Minibinder mutants against a Streptomyces CBS domain-containing protein

Target sequence: MARRPLVSARDLATPYASVTTDESANAAIRLLTEHSLPALLVVDGHGMPYAVVPVSELVRQLVPEPALDDPLRAAVLRDEPSERLAASLEEQTVGDWLPRRGFGPRCVGPDATAAQIAAVMARRRIPLVPVVEQVDDKEARMLGVVSATAVMRYLITPSDSADRR

Starting binder sequence: SSEAKKERVEEVIEEIVRIAKEKGKLFVSVVELLVKKLGPYDGFKAFQLLDMLFAGDPEYDDESREELIRLMEKMSDEDLDEVLEEARR

The two are predicted to dock like this:
């Protein structure tokens, strides 16, 4: 009875749309909404991961602090005209706009297992994990990202018995 | 002088993290400078470790600290000053 070969982060990695730190915050919002992405992937000028931010956390930034702590204040929130928000976002780069902490690059190497990737996702509460490979002693590149659905599909789908849809 | 270098590196790390906490993040310009001074791989690793320290990540342990020190020790005192100056900007 043959043991199923282990799948690695390299095998699971796929392309994912990103913005650079220098792009406008408006460009990031358009990317997220036009493609219905679950998180924002931000890269630096070398294409290396700078941040992975769940859309829920970006939405959380829009909520006034008192309403986050008090359901009664949340219940009375009114939609505000967005003109000042839109102007503020046009003035900010993605690098300036991002949430204050907790979303720096949480990456895995290409040999990471699906279980190791799932652990990173769970601990950081992020739906995707960048895969970074050391090319040589001084160079690195991002191979792509592993999505939560890719991890779920691999870990729970029986091997060789059904189509891996 | 090796002990003096390590002590200087530790001071620079502490100050960078203190500034990042005041500003709410490690600024892109500091990260770009680390990459310039250390190269893409070592600079990326230093950034990862600094961000873990800044965020209070429980996975930042003694090995992480020693690795960050080792990476930053590759920079000259002048380069360390430049990175710190950029962080303060």
């Amino acid at each position: 009875m043959a043991r199923r070969p282990l799948v690695s982060a390299r095998d699971l990695a796929t392309p994912y749309a990103s913005v650079t730190t220098d792009e406008s915050a408006n460009a990031a919002i358009r990317l997220l909404t036009e493609h219905s992405l679950p998180a924002l992937l931000v890269v630096d000028g070398h294409g290396m991961p700078y941040a992975v931010v769940p859309v829920s956390e970006l939405v959380r930034q829009l909520v006034p602090e008192p309403a986050l702590d008090d359901p009664l204040r949340a219940a009375v929130l009114r939609d505000e005209p967005s003109e000042r928000l839109a102007a503020s976002l046009e003035e900010q780069t993605v690098g300036d706009w991002l949430p204050r902490r907790g979303f720096g690059p949480r990456c895995v190497g290409p040999d990471a297992t699906a279980a190791q990737i799932a652990a990173v996702m769970a601990r950081r509460r992020i739906p995707l994990v960048p895969v970074v490979e050391q090319v040589d002693d001084k160079e690195a590149r991002m191979l792509g990202v592993v999505s939560a659905t890719a991890v779920m599909r691999y870990l729970i789908t029986p091997s060789d018995s059904a189509d891996r849809r | 002088s090796s002990e003096a270098k390590k002590e200087r590196v530790e001071e620079v790390i502490e100050e960078i993290v203190r500034i990042a906490k005041e500003k709410g993040k490690l600024f892109v310009s500091v990260v770009e400078l680390l990459v310039k001074k250390l190269g893409p791989y070592d600079g990326f690793k230093a950034f990862q470790l600094l961000d873990m320290l800044f965020a209070g990540d429980p996975e930042y342990d003694d090995e992480s600290r020693e690795e960050l020190i080792r990476l930053m020790e590759k920079m000259s005192d002048e380069d360390l000053d430049e990175v710190l100056e950029e962080a303060r900007r």

The target site combines a largely nonpolar patch (M48, P49, Y50, P105, V132) with several arginines (R101, R106, R123, R124). The 89-residue binder meets it mainly through helices 2 and 3 and nearby loops. The structures and binding effects described here may be plausible, but all are computed, not measured. Each mutant is made from the parent, the best binder so far, and compared with it.

1. Q: Binder loop residue D57 forms salt bridges with target R106 and R124. Give me a call on D57W: keep, cut, or indifferent? A: Cut; predicted binding worsens. The mutant cannot be placed reliably on the target. Losing a negative charge beside two arginines is the likely cost.

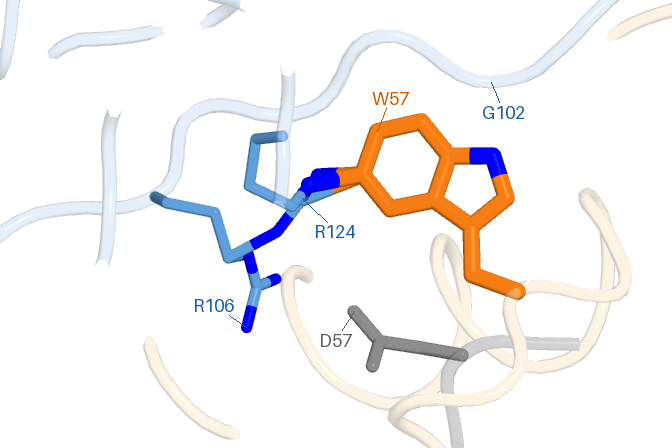
D57W with target G102, R106 and R124, showing the old side chain in gray, the new in orange and target residues in blue. These views use one predicted model apiece and draw its polar contacts as dashes; the discussion ignores those that don't recur across predictions.

2. Q: Binder loop residue K25 hydrogen-bonds to the backbone of target G95 and D96. How would K25T change the interaction? A: It is predicted to weaken it, so the parent stays. No dependable bound arrangement emerges. Threonine is probably too short to reach the backbone oxygens that lysine can.

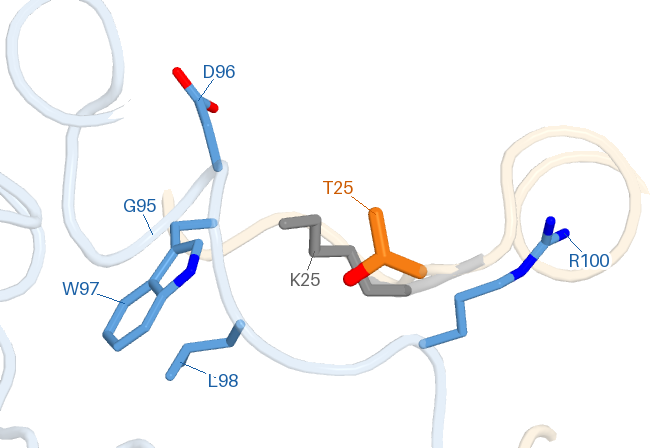
K25T, laid onto the parent's pose, with target G95, D96, W97, L98 and R100.

3. Q: F44 in binder helix 3 rests against target M48, P49, P105 and V132, while binder loop residue E59 pairs with target R123 and R124. Were the binder to carry F44W and E59D, how would it fare? A: Likely far better than the parent, and both carry forward. W44 trades target P105 for C107 and hydrogen-bonds to the backbone of target P49; D59 forms salt bridges with target R106 and R123. Tryptophan's broad ring and NH donor plausibly suit this patch, but neither mutation is tested alone.

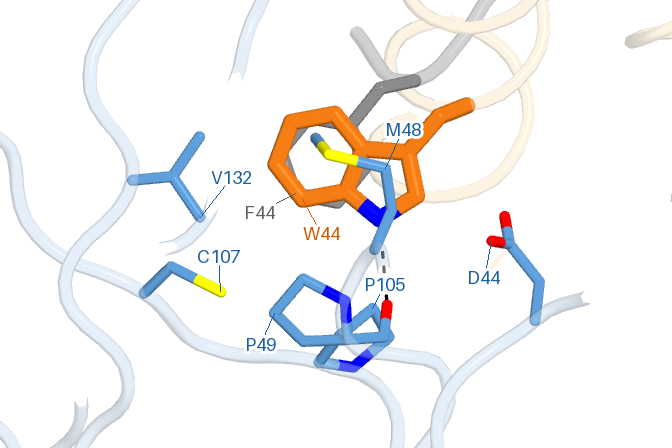
F44W with target D44, M48, P49, P105, C107 and V132.

4. Q: Binder W44 occupies the nonpolar patch, and D51, on the same helix, grazes target G104 and P105. Give me a call on W44Y with D51N: keep, cut, or indifferent? A: Cut; predicted binding worsens greatly. The modelled complex is too uncertain to assign contacts. Tyrosine may miss tryptophan's backbone bond, and asparagine removes a charge near the target's arginines; either could matter.

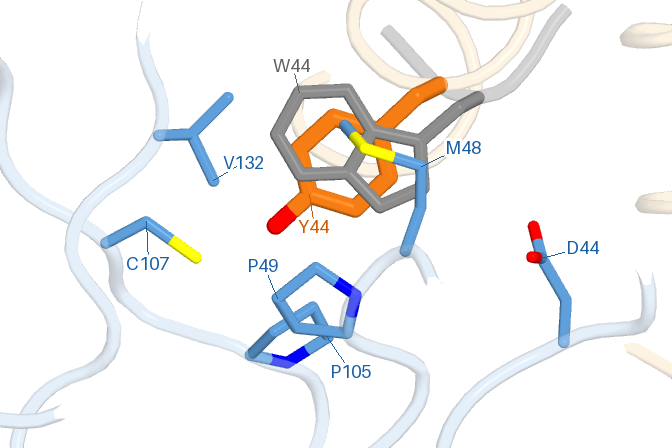
W44Y with target D44, M48, P49, P105, C107 and V132.

5. Q: Binder loop residue P58 only brushes target R123. How would P58A change the interaction? A: It likely wouldn't change it, and the parent stays. A58 makes no lasting contact. Elsewhere, binder W44 gains target P105, while binder Y41 loses a hydrogen bond to target Q134 and contact with target K138. Position 58 appears peripheral.

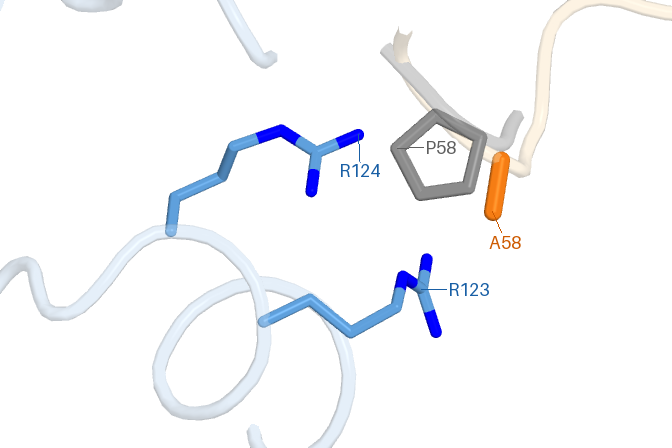
P58A with target R123 and R124.

6. Q: F54 in binder helix 3 lies against target R101. Were the binder to carry F54D, how would it fare? A: Likely better, and this mutant becomes the parent. D54 forms a salt bridge with target R101, suggesting that an opposite charge suits this arginine better than an aromatic ring. Binder W44 also gains target P105, and binder Y41 loses its hydrogen bond to target Q134.

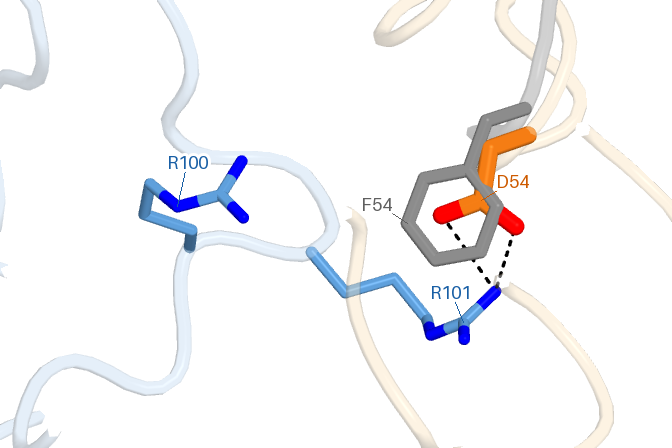
F54D with target R100 and R101.

7. Q: A20 in binder helix 1 hydrogen-bonds through its backbone to target R101. Give me a call on A20W: keep, cut, or indifferent? A: Cut; modelled binding worsens. W20 loses that bond and only skims the arginine. Among other shifts, binder D51 switches its salt bridge from target R106 to R124. The bulky ring may disturb how the binder sits.

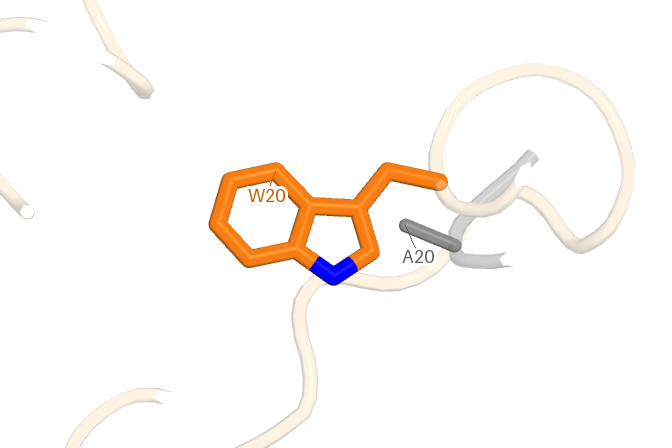
A20W, with no target residue close enough to draw.

8. Q: M52 in binder helix 3 leans on target R106. How would M52W change the interaction? A: It is expected to weaken it, so M52 stays. W52 still meets target R106, while binder Y41 loses contact with target E139. The local contacts do not explain the decline.

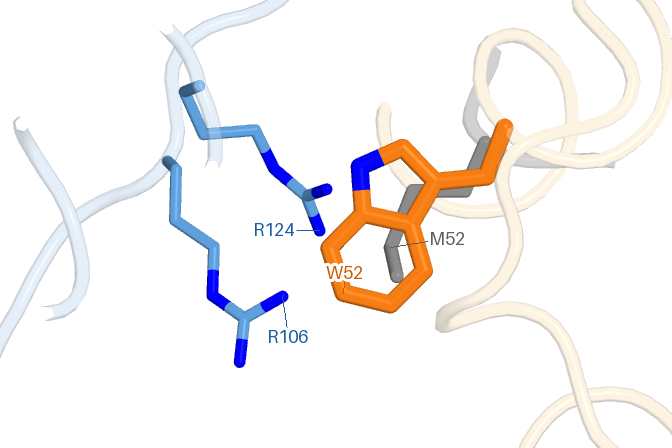
M52W with target R106 and R124.

9. Q: K21 in binder helix 1 has only glancing contact with target R101, and binder P58 has no steady partner. Were the binder to carry K21W and P58E, how would it fare? A: Likely on par with the parent, which stays. W21 lies against target R101 and makes a backbone hydrogen bond to it, while E58 just reaches target R123. These contacts may be too exposed to add much.

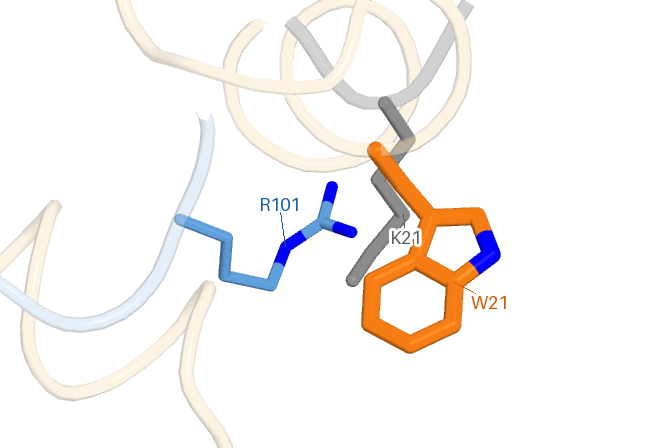
K21W with target R101.

10. Q: V31 in binder helix 2 sits against target Y50. Give me a call on V31H: keep, cut, or indifferent? A: Keep; predicted binding improves, giving a new parent. H31 retains target Y50 and also touches and hydrogen-bonds to target D44. A polar ring seems to serve both neighbours, outweighing the contacts that binder W44, F47 and Q48 lose with target P105.

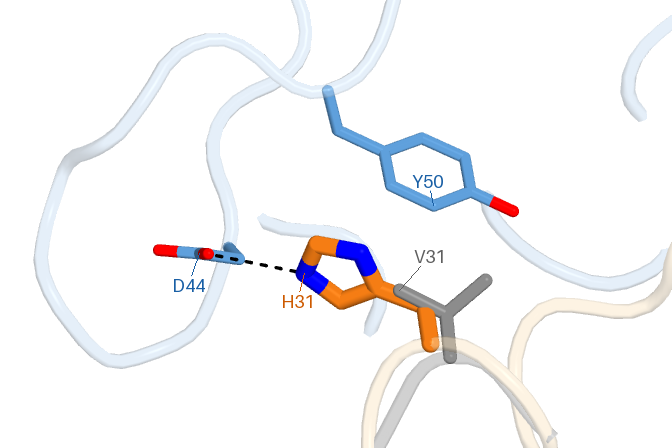
V31H with target D44 and Y50.

11. Q: Binder K21 still only grazes target R101. How would K21Y change the interaction? A: It likely wouldn't change it, so K21 stays. Y21 rests against the arginine, but, as with tryptophan, extra aromatic contact here appears to bring little.

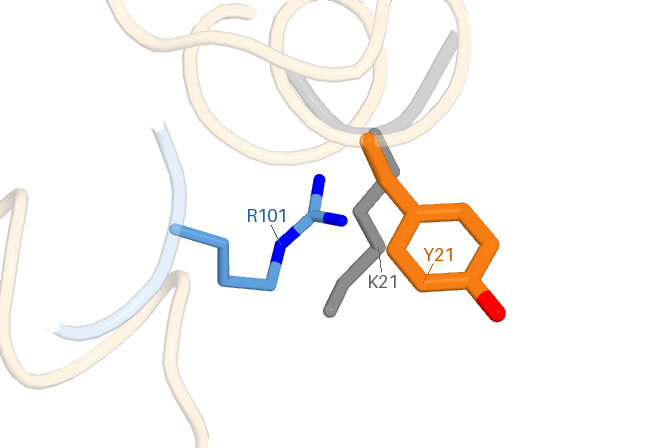
K21Y with target R101.

12. Q: Binder W44 contacts target M48, P49, C107 and V132, and binder D57 pairs with target R106 and R124. Were the binder to carry W44L and D57Y, how would it fare? A: Likely far worse than the parent, so both are dropped. L44 reaches only target V132 and lacks the backbone bond to target P49. Y57 touches target G102 and R124 and hydrogen-bonds to the glycine's backbone, but both salt bridges are gone. An underfilled patch and a lost charge probably contribute, in unknown shares.

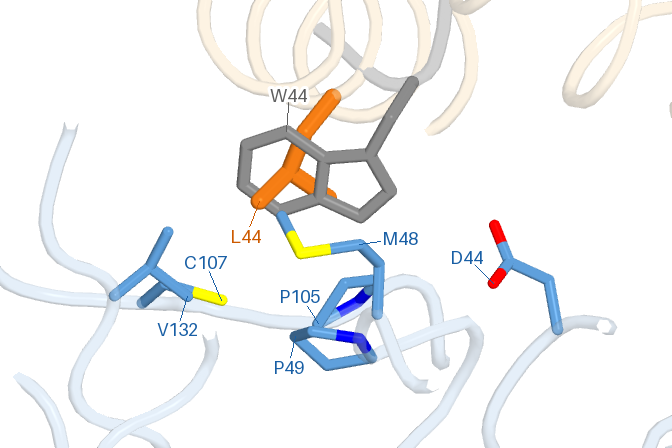
W44L with target D44, M48, P49, P105, C107 and V132.

13. Q: P40 in binder helix 3 touches target H46. Give me a call on P40Y: keep, cut, or indifferent? A: Cut; computed binding worsens. Y40 keeps that contact and adds a hydrogen bond to the histidine, with further bonds appearing elsewhere, so the contacts do not explain the result. Proline may help shape the start of the helix.

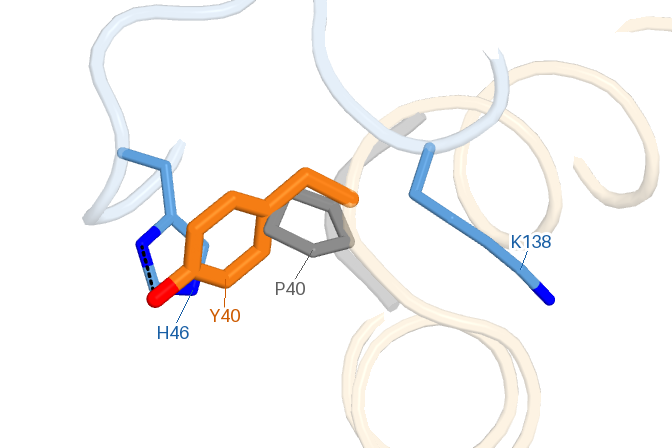
P40Y with target H46 and K138.

14. Q: Y41 in binder helix 3 lies along target Q134, K138, E139 and A140, and binder D59 pairs with target R123 and R124. How would Y41F with D59E change the interaction? A: It likely wouldn't change it, and the parent stays. F41 has the same neighbours, and E59 keeps the salt bridge with target R123 but not R124. A ring at 41 and an acid at 59 seem sufficient.

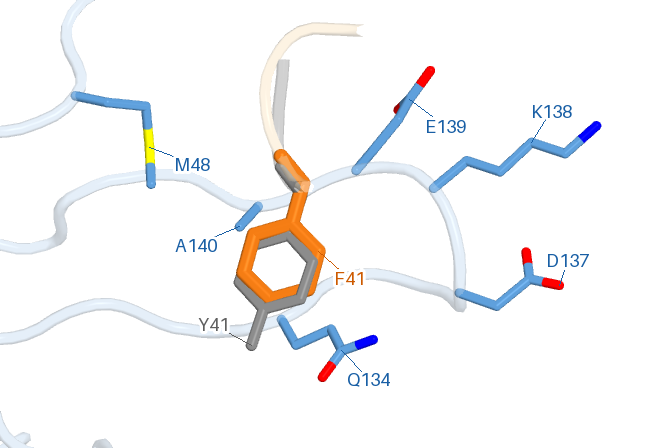
Y41F with target M48, Q134, D137, K138, E139 and A140.

15. Q: In binder helix 2, V28 nestles against target T21, Y50 and G95, while V35 brushes target D44 and H46. Were the binder to carry V28Y and V35H, how would it fare? A: Likely far worse than the parent, so neither is kept. H35 settles against target H46, but Y28 loses target G95, and binder A20 and K25 lose their hydrogen bonds to target R101 and D96. Added bulk at either position may displace the helix.

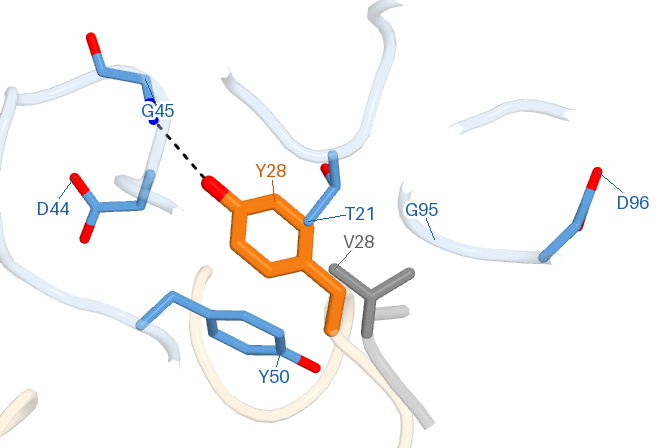
V28Y with target T21, D44, G45, Y50, G95 and D96.

The best design overall is mutant 10, which carries V31H, F44W, F54D and E59D and is predicted to bind far better than the start.

Final binder sequence: SSEAKKERVEEVIEEIVRIAKEKGKLFVSVHELLVKKLGPYDGWKAFQLLDMLDAGDPDYDDESREELIRLMEKMSDEDLDEVLEEARR

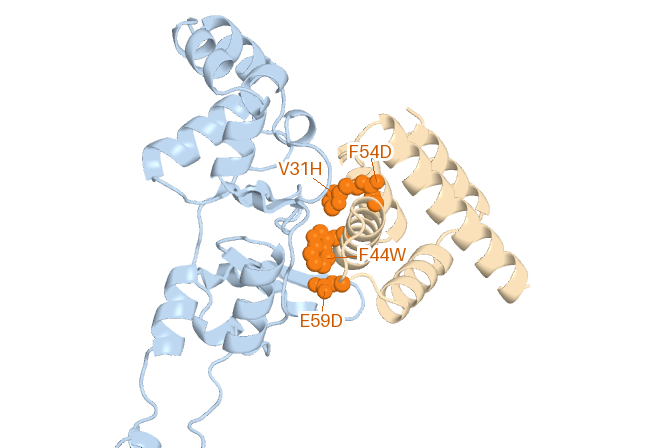
The final complex, with the target pale blue, the binder pale orange and side chains that differ from the start as orange spheres.

The predictions favor a binder that covers the target's nonpolar patch and offers acids to its arginines. At binder position 44 they favor tryptophan, which spans the patch and bonds to the backbone of target P49, although that position only ever changes alongside another. Binder D51, D54, D57 and D59 pair with target R101, R106, R123 and R124, with the clearest evidence for 54 and 57. The favored binder also has histidine at 31 for target D44 and Y50, lysine at 25 to reach the target backbone, and tyrosine or phenylalanine at 41.

The predictions disfavor large aromatics at binder positions 20, 40, 52 and 57, shortening K25 to threonine, and enlarging V28 and V35 together. The changes tried at 21 and 58 make little difference, so an added contact alone is no reason to expect tighter binding.